The target is a Pcc1-like subunit of the KEOPS complex, from a Candidatus Bathyarchaeota archaeon.

Its sequence is: MERVDPSGPVYAEITIDLPGDLADVMEGSLAPEVERPTSERSQVEVVAGEGKLVIRIKASDVAALRAAVNSYLRWVGAILDVVGSIE

The binder, a nanobody of 123 residues, starts as: QVQLQESGGGLVQAGDSLRLSCAASGRTSSIKIMGWFRQAPGKEREFVAASGYDTHYADSVKGRFTISRNNAKNTVYLQMNSLKPEDTAVYYCVARSSYTSNYSAPWFSSAYWGQGTQVTVSS

Predicted complex (target, then binder):
Amino acid sequence: MERVDPSGPVYAEITIDLPGDLADVMEGSLAPEVERPTSERSQVEVVAGEGKLVIRIKASDVAALRAAVNSYLRWVGAILDVVGSIE
Amino acid sequence: QVQLQESGGGLVQAGDSLRLSCAASGRTSSIKIMGWFRQAPGKEREFVAASGYDTHYADSVKGRFTISRNNAKNTVYLQMNSLKPEDTAVYYCVARSSYTSNYSAPWFSSAYWGQGTQVTVSS
């Protein structure tokens, strides 16, 4: 099967339900990574509210989108591991 | 919602300094980023500076402009030094309720905008 990559940007939205104030903690922990330009091929927005963390990604192509999604989910996992280890 | 009110604009001569202020009211606890854009006549609105987790500046103003923020007053300031005629524009305050990597061309429509304050720099 041949796939033609879409020309122009592609988007993803990740919503994670997190208990209590953990969504707010996650938002604050991710802020430094969001505001540091680590990739020219993707842009990210992070917001927390109502027990949800929402990560929105705009990428120039599918490969860049996959890289950004993987990076942010890896960071979320790492932060959750740290929070769990200090309880 | 959030309302923004700019102040401090005016007419100055090249080389002068000016300080803009922007006060936020309404649901201000949700504000994560405050900043400034400007629009000169006949040009597109362009990014000037933002204060979120860190501070960020457009190359054209870096070293001359300083953004600062008083979170207790929900107010952002823009200290503009060594002003040039090309700094002439309407300066708009902006506030966002999310952290973002894109300060100059936001594609998520979550920003609140002020009505603008005119800055005119004569040679």

The site spans a helical stretch of the target, from Asp24 to Glu35, and a neighbouring strand, from Gln43 to Val47, with Lys58 nearby. Numbering runs sequentially along each chain, without an antibody scheme. No affinity has been measured here: every structure and outcome is a computed prediction.

Each candidate makes replacements in the working design, initially the starting nanobody, and takes its place only if predicted to bind better.

## Glycine in CDR3

Does Ser98 to Gly make predicted binding stronger or weaker?

Much stronger. The serine lies against target Glu45 and hydrogen-bonds to it, whereas glycine only grazes target Glu27, Val46 and Val47. A gain despite the lost bond suggests that the loop benefits from extra room or backbone freedom beside the strand. This becomes the working design.

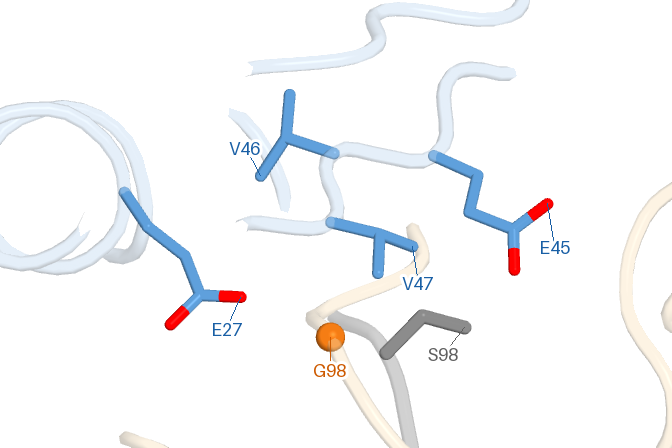
Ser98 to Gly near target Glu27, Glu45, Val46 and Val47, with the old side chain gray, the new one orange and target residues blue. Throughout, dashed lines are the polar contacts of just the one model drawn; the text goes by what most predictions agree on, which may be fewer bonds.

## An amide and an acid

Is Tyr99 to Asn with Ser109 to Glu, both in CDR3, expected to enhance or reduce affinity?

To reduce it sharply. Asn99 keeps the backbone hydrogen bond to target Val46 and touches Val34 and Glu35, but loses the ring's packing against target Glu27 and Ala31. Position 109 has no lasting contact either way, so the missing ring is the likelier cause.

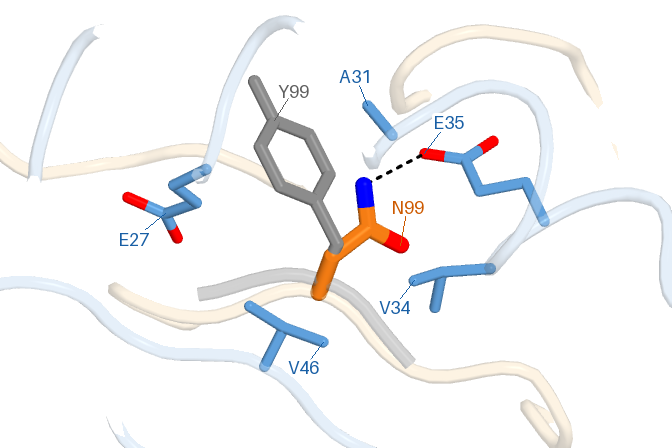
Tyr99 to Asn beside target Glu27, Ala31, Val34, Glu35 and Val46.

## Nonpolar side chains

Is a candidate with Tyr53 to Phe in CDR2, plus Asn102 to Leu and Phe108 to Met in CDR3, predicted to outperform the working design?

No, it falls far short. Phe53 no longer packs against target Glu35, Leu102 cannot make the hydrogen bond to target Gln43, and Met108 leaves target Glu45. Binder Arg96 also loses a salt bridge to target Glu45, and binder Tyr103 its hydrogen bond to target Glu35. The lost polar contacts may matter, but no single replacement can be blamed.

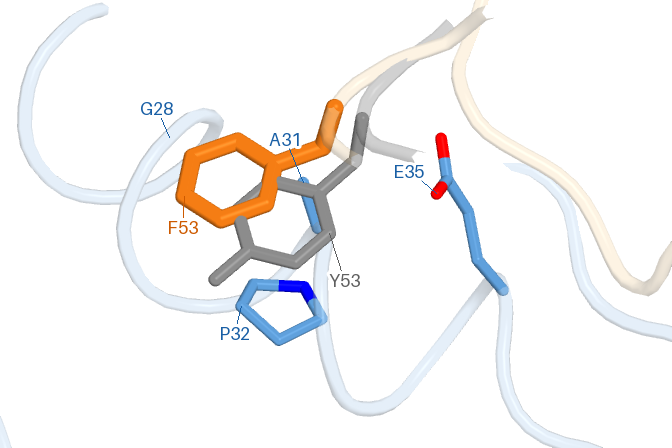
Tyr53 to Phe beside target Gly28, Ala31, Pro32 and Glu35.

## Glutamine at 98

Does Gly98 to Gln help or harm predicted binding?

It harms it greatly. Glutamine gains packing against target Val47, but binder Arg96 loses its salt bridge and binder Lys32 stops packing against target Glu27. A side chain here probably pushes its neighbours out of place.

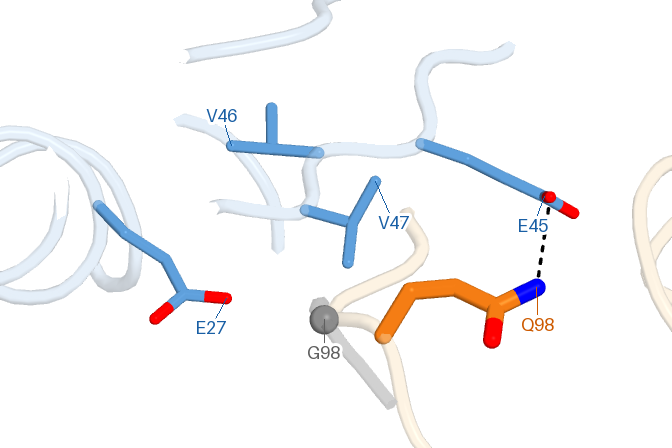
Gly98 to Gln near target Glu27, Glu45, Val46 and Val47.

## Positions 56 and 97

Is modelled binding stronger or weaker with His56 to Asn in CDR2 and Ser97 to Val in CDR3?

Weaker. The shorter Asn56 loses histidine's hydrogen bond to target Glu35, while Val97 merely brushes the strand. The binder's Arg96 salt bridge also disappears, so either loop could be responsible.

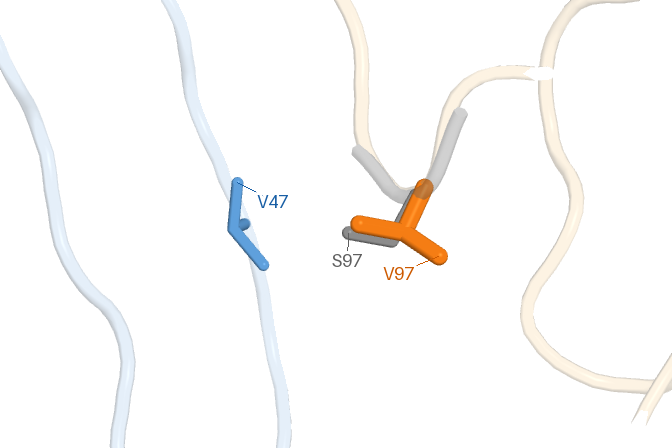
Ser97 to Val near target Val47.

## A charge reversal

How does Arg96 to Asp rate for predicted affinity: enhancing, reducing or neutral?

Strongly reducing. Arginine pairs with target Glu45, whereas aspartate puts a negative charge beside that acid. Attraction presumably turns into repulsion.

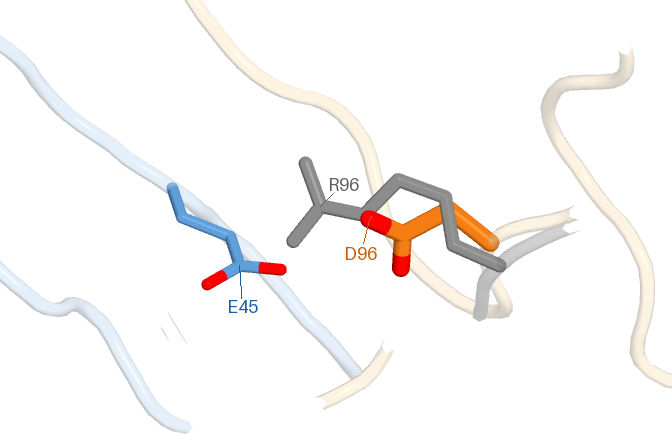
Arg96 to Asp beside target Glu45.

## Rings in the loops

Do Gly52 to Pro, Tyr99 to Phe and Thr100 to Tyr together beat the working design in prediction?

No, they do far worse. The model finds no reliable placement for this binder, so there are no new contacts to interpret. Binder Gly52 and Thr100 both skim target Glu35 in the working design, and larger residues might not fit there.

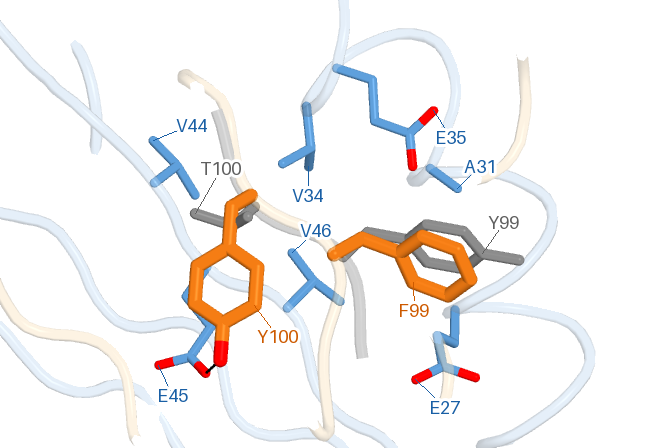
Tyr99 to Phe and Thr100 to Tyr, with target Glu27, Ala31, Val34, Glu35 and Val44 to Val46.

## Positions 96 and 107

Do Arg96 to Asn and Trp107 to Tyr, both in CDR3, help or harm modelled binding?

They harm it badly. Neutral Asn96 hydrogen-bonds to target Glu45 but cannot form a salt bridge. Tyr107 still touches target Lys58 and trades Ile57 for Tyr11. The result fits a need for positive charge at 96, though the smaller ring may contribute.

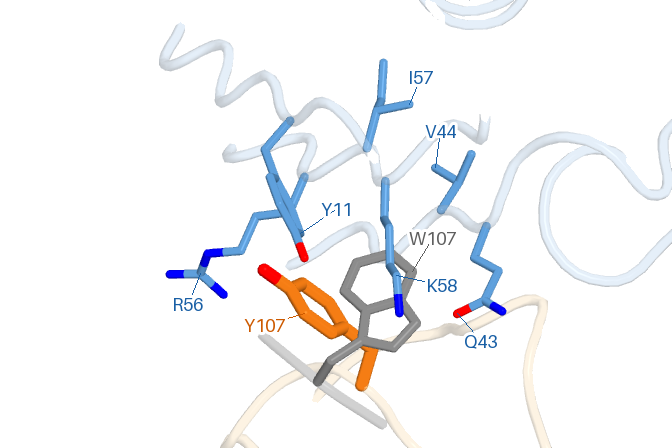
Trp107 to Tyr among target Tyr11, Gln43, Val44, Arg56, Ile57 and Lys58.

## Positions 101 and 109

Is predicted binding stronger or weaker after Ser101 to Asp and Ser109 to Gly?

Much weaker. Asp101 retains the hydrogen bonds to the backbone of target Val44, but its packing shifts from target Pro37 to Gln43 and Val44. Gly109 just brushes target Glu45, and binder Arg96 loses its salt bridge. That loss, or added negative charge near an acidic surface, could explain the drop.

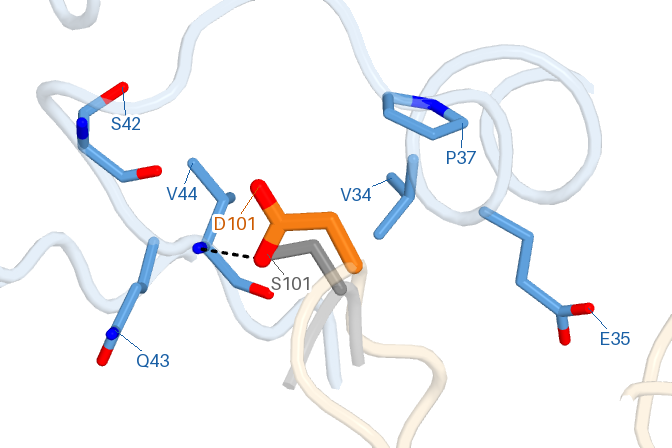
Ser101 to Asp among target Val34, Glu35, Pro37 and Ser42 to Val44.

## Leucine and lysine

Would Tyr53 to Leu with Tyr99 to Lys be expected to raise or lower affinity?

To lower it greatly. Both tyrosines cover the target helix around Ala31, and without them no dependable complex emerges. A positive charge does not appear to make up for the rings, although the contacts cannot be checked.

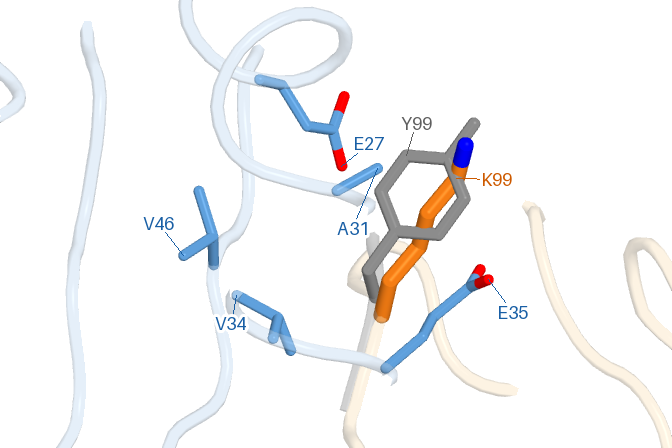
Tyr99 to Lys, with target Glu27, Ala31, Val34, Glu35 and Val46.

## Neighbours in CDR3

Is Ser97 to His with Gly98 to Ser and Thr100 to Gln predicted to outdo the working design?

No, it trails by a wide margin. Ser98 regains its hydrogen bond to target Glu45, Gln100 packs against the same residue, and His97 hardly reaches Val47. Meanwhile binder Lys32, Tyr99 and Asn102 lose contacts with target Glu27, Val34 and Gln43, respectively. This agrees with a preference for glycine at 98, without isolating it.

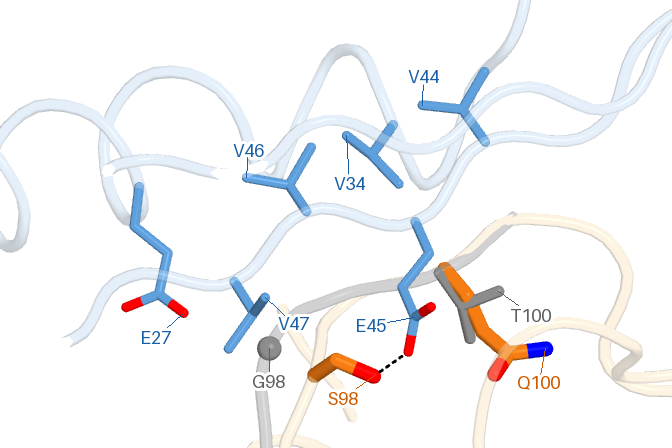
Thr100 to Gln and Gly98 to Ser near target Glu27, Val34 and Val44 to Val47.

## Across the CDRs

Do Lys32 to Arg in CDR1, Asp54 to Asn in CDR2 and Ser97 to Pro in CDR3 help or harm predicted binding?

They help. Lysine forms a salt bridge with target Glu27, and arginine's broader charged group reaches Asp24 as well. Asn54 keeps the backbone hydrogen bond to target Glu35 while shedding a negative charge. Pro97, still only grazing target Val47, may stiffen the loop. Credit cannot be divided, and all three enter the working design.

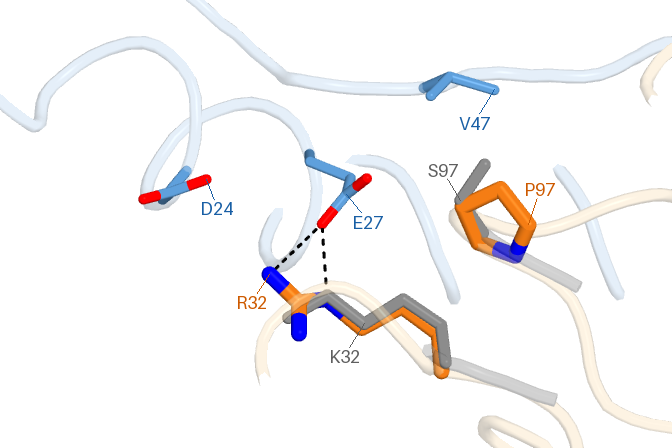
Lys32 to Arg and Ser97 to Pro, with target Asp24, Glu27 and Val47.

## Methionine in CDR2

Does Tyr53 to Met give stronger or weaker binding in the model?

Weaker. Methionine keeps the packing against target Ala31, Pro32 and Glu35, and the backbone hydrogen bond to Glu35, so the contacts do not explain the result. A rigid, flat ring may simply fit better than a flexible chain.

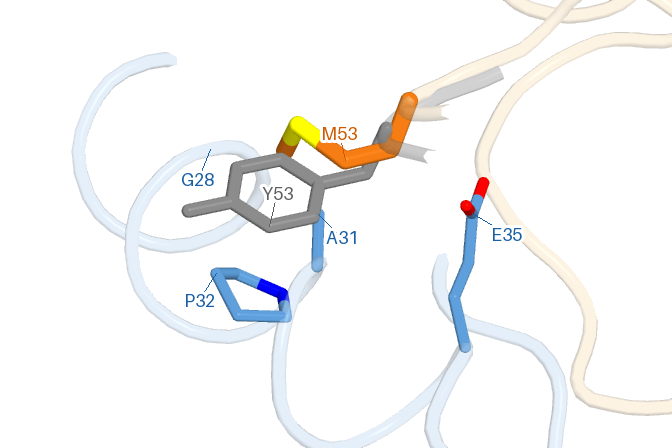
Tyr53 to Met beside target Gly28, Ala31, Pro32 and Glu35.

## Asparagine in CDR1

Is Ile33 to Asn predicted to enhance or reduce affinity?

To reduce it. Both residues scarcely reach target Glu35, yet binder Arg96 loses its packing and salt bridge with target Glu45. The hydrophobic isoleucine may support the arrangement of the loops from behind.

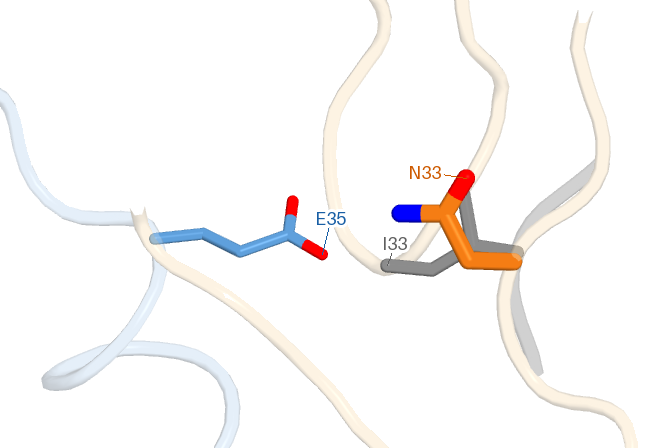
Ile33 to Asn near target Glu35.

## Glutamate in CDR2

Does His56 to Glu outperform the working design in computed binding?

No, it underperforms. The hydrogen bond from 56 to target Glu35 vanishes, as it does with asparagine, and binder Arg32 loses its bridge to target Asp24. Histidine seems to offer suitable reach and a hydrogen donor, whereas glutamate brings a like charge.

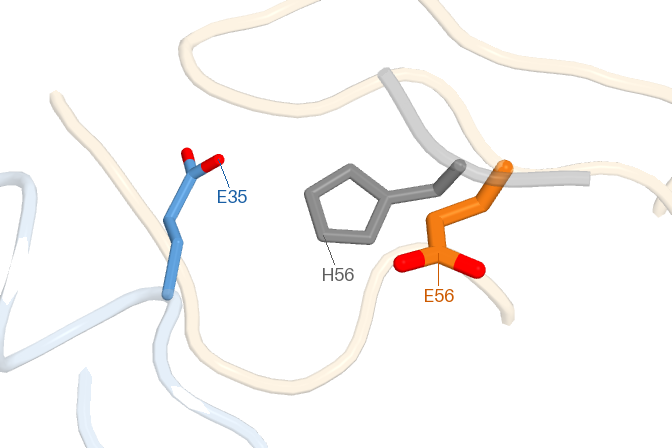
His56 to Glu near target Glu35.

## Leucine and glutamine

Is Tyr53 to Leu with Tyr99 to Gln expected to help or harm binding?

To harm it substantially. Leu53 preserves the tyrosine's contacts. Gln99 keeps its backbone bond to target Val46 but stops packing against Val46 and Glu27, and binder Arg32 loses target Asp24. Backbone pairing alone seems insufficient, though either missing ring could contribute.

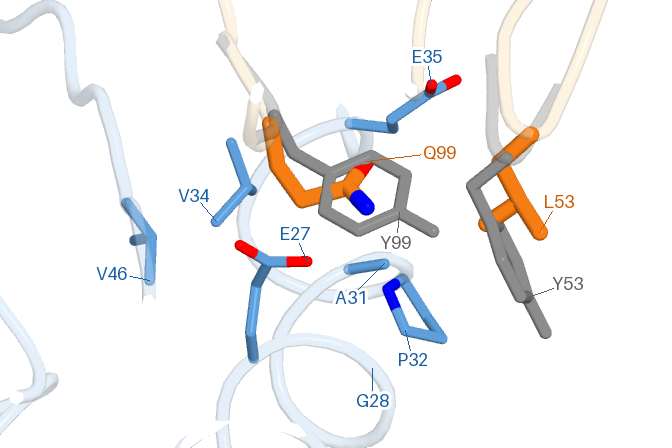
Tyr99 to Gln and Tyr53 to Leu along target Glu27 to Glu35, with Val46.

## Positions 102 and 110

Is predicted binding stronger or weaker with Asn102 to Thr and Ser110 to Asp, both in CDR3?

Stronger. Thr102 packs against target Gln43 without asparagine's hydrogen bond, and position 110 has no lasting contact before or after. Binder His56 gains packing against target Glu35, but the contacts offer no clear explanation. Both replacements are carried forward.

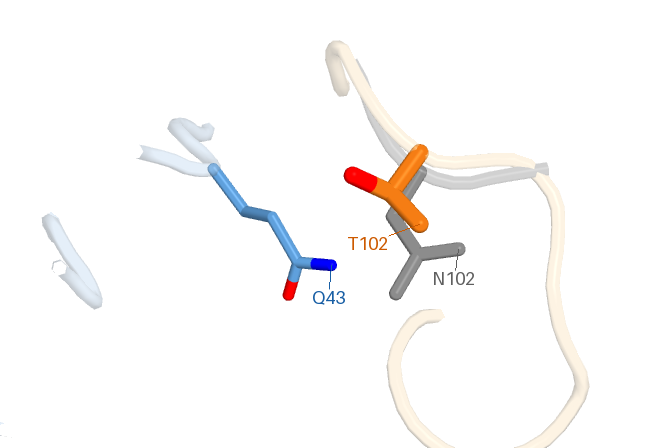
Asn102 to Thr beside target Gln43.

## What the target asks of a binder

The last candidate is the best overall, with a confidently modelled interface and far stronger predicted binding than the start. It carries Arg32, Asn54, Pro97, Gly98, Thr102 and Asp110.

Its sequence is: QVQLQESGGGLVQAGDSLRLSCAASGRTSSIRIMGWFRQAPGKEREFVAASGYNTHYADSVKGRFTISRNNAKNTVYLQMNSLKPEDTAVYYCVARPGYTSTYSAPWFSDAYWGQGTQVTVSS

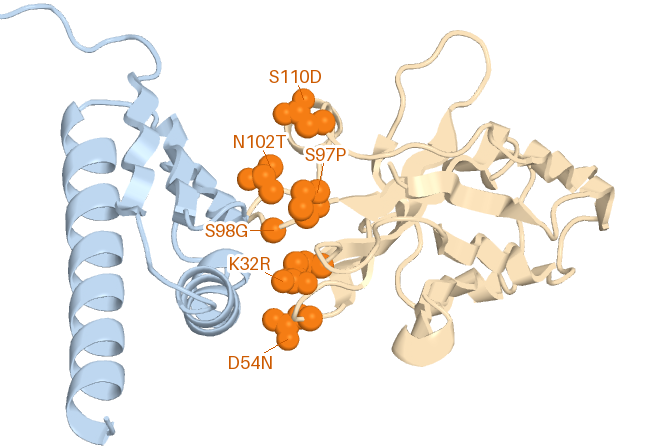
The final complex, with the target pale blue, the binder pale orange and side chains that differ from the start as orange spheres.

The predictions favor positive side chains facing the target's acids: binder Arg32 at Asp24 and Glu27, and binder Arg96 at Glu45. Binder His56 and Tyr103 supply hydrogen bonds to target Glu35. The binder's tyrosines at 53 and 99 cover the helix around target Ala31, its backbone at 99 and 101 pairs with target Val46 and Val44, and its Trp107 lies across the strands.

They also favor glycine at binder position 98 and keeping the hydrophobic Ile33. They argue against bulk at 98, trading the tyrosines for non-aromatic residues, and placing acids at 56 or 96, opposite the target's glutamates.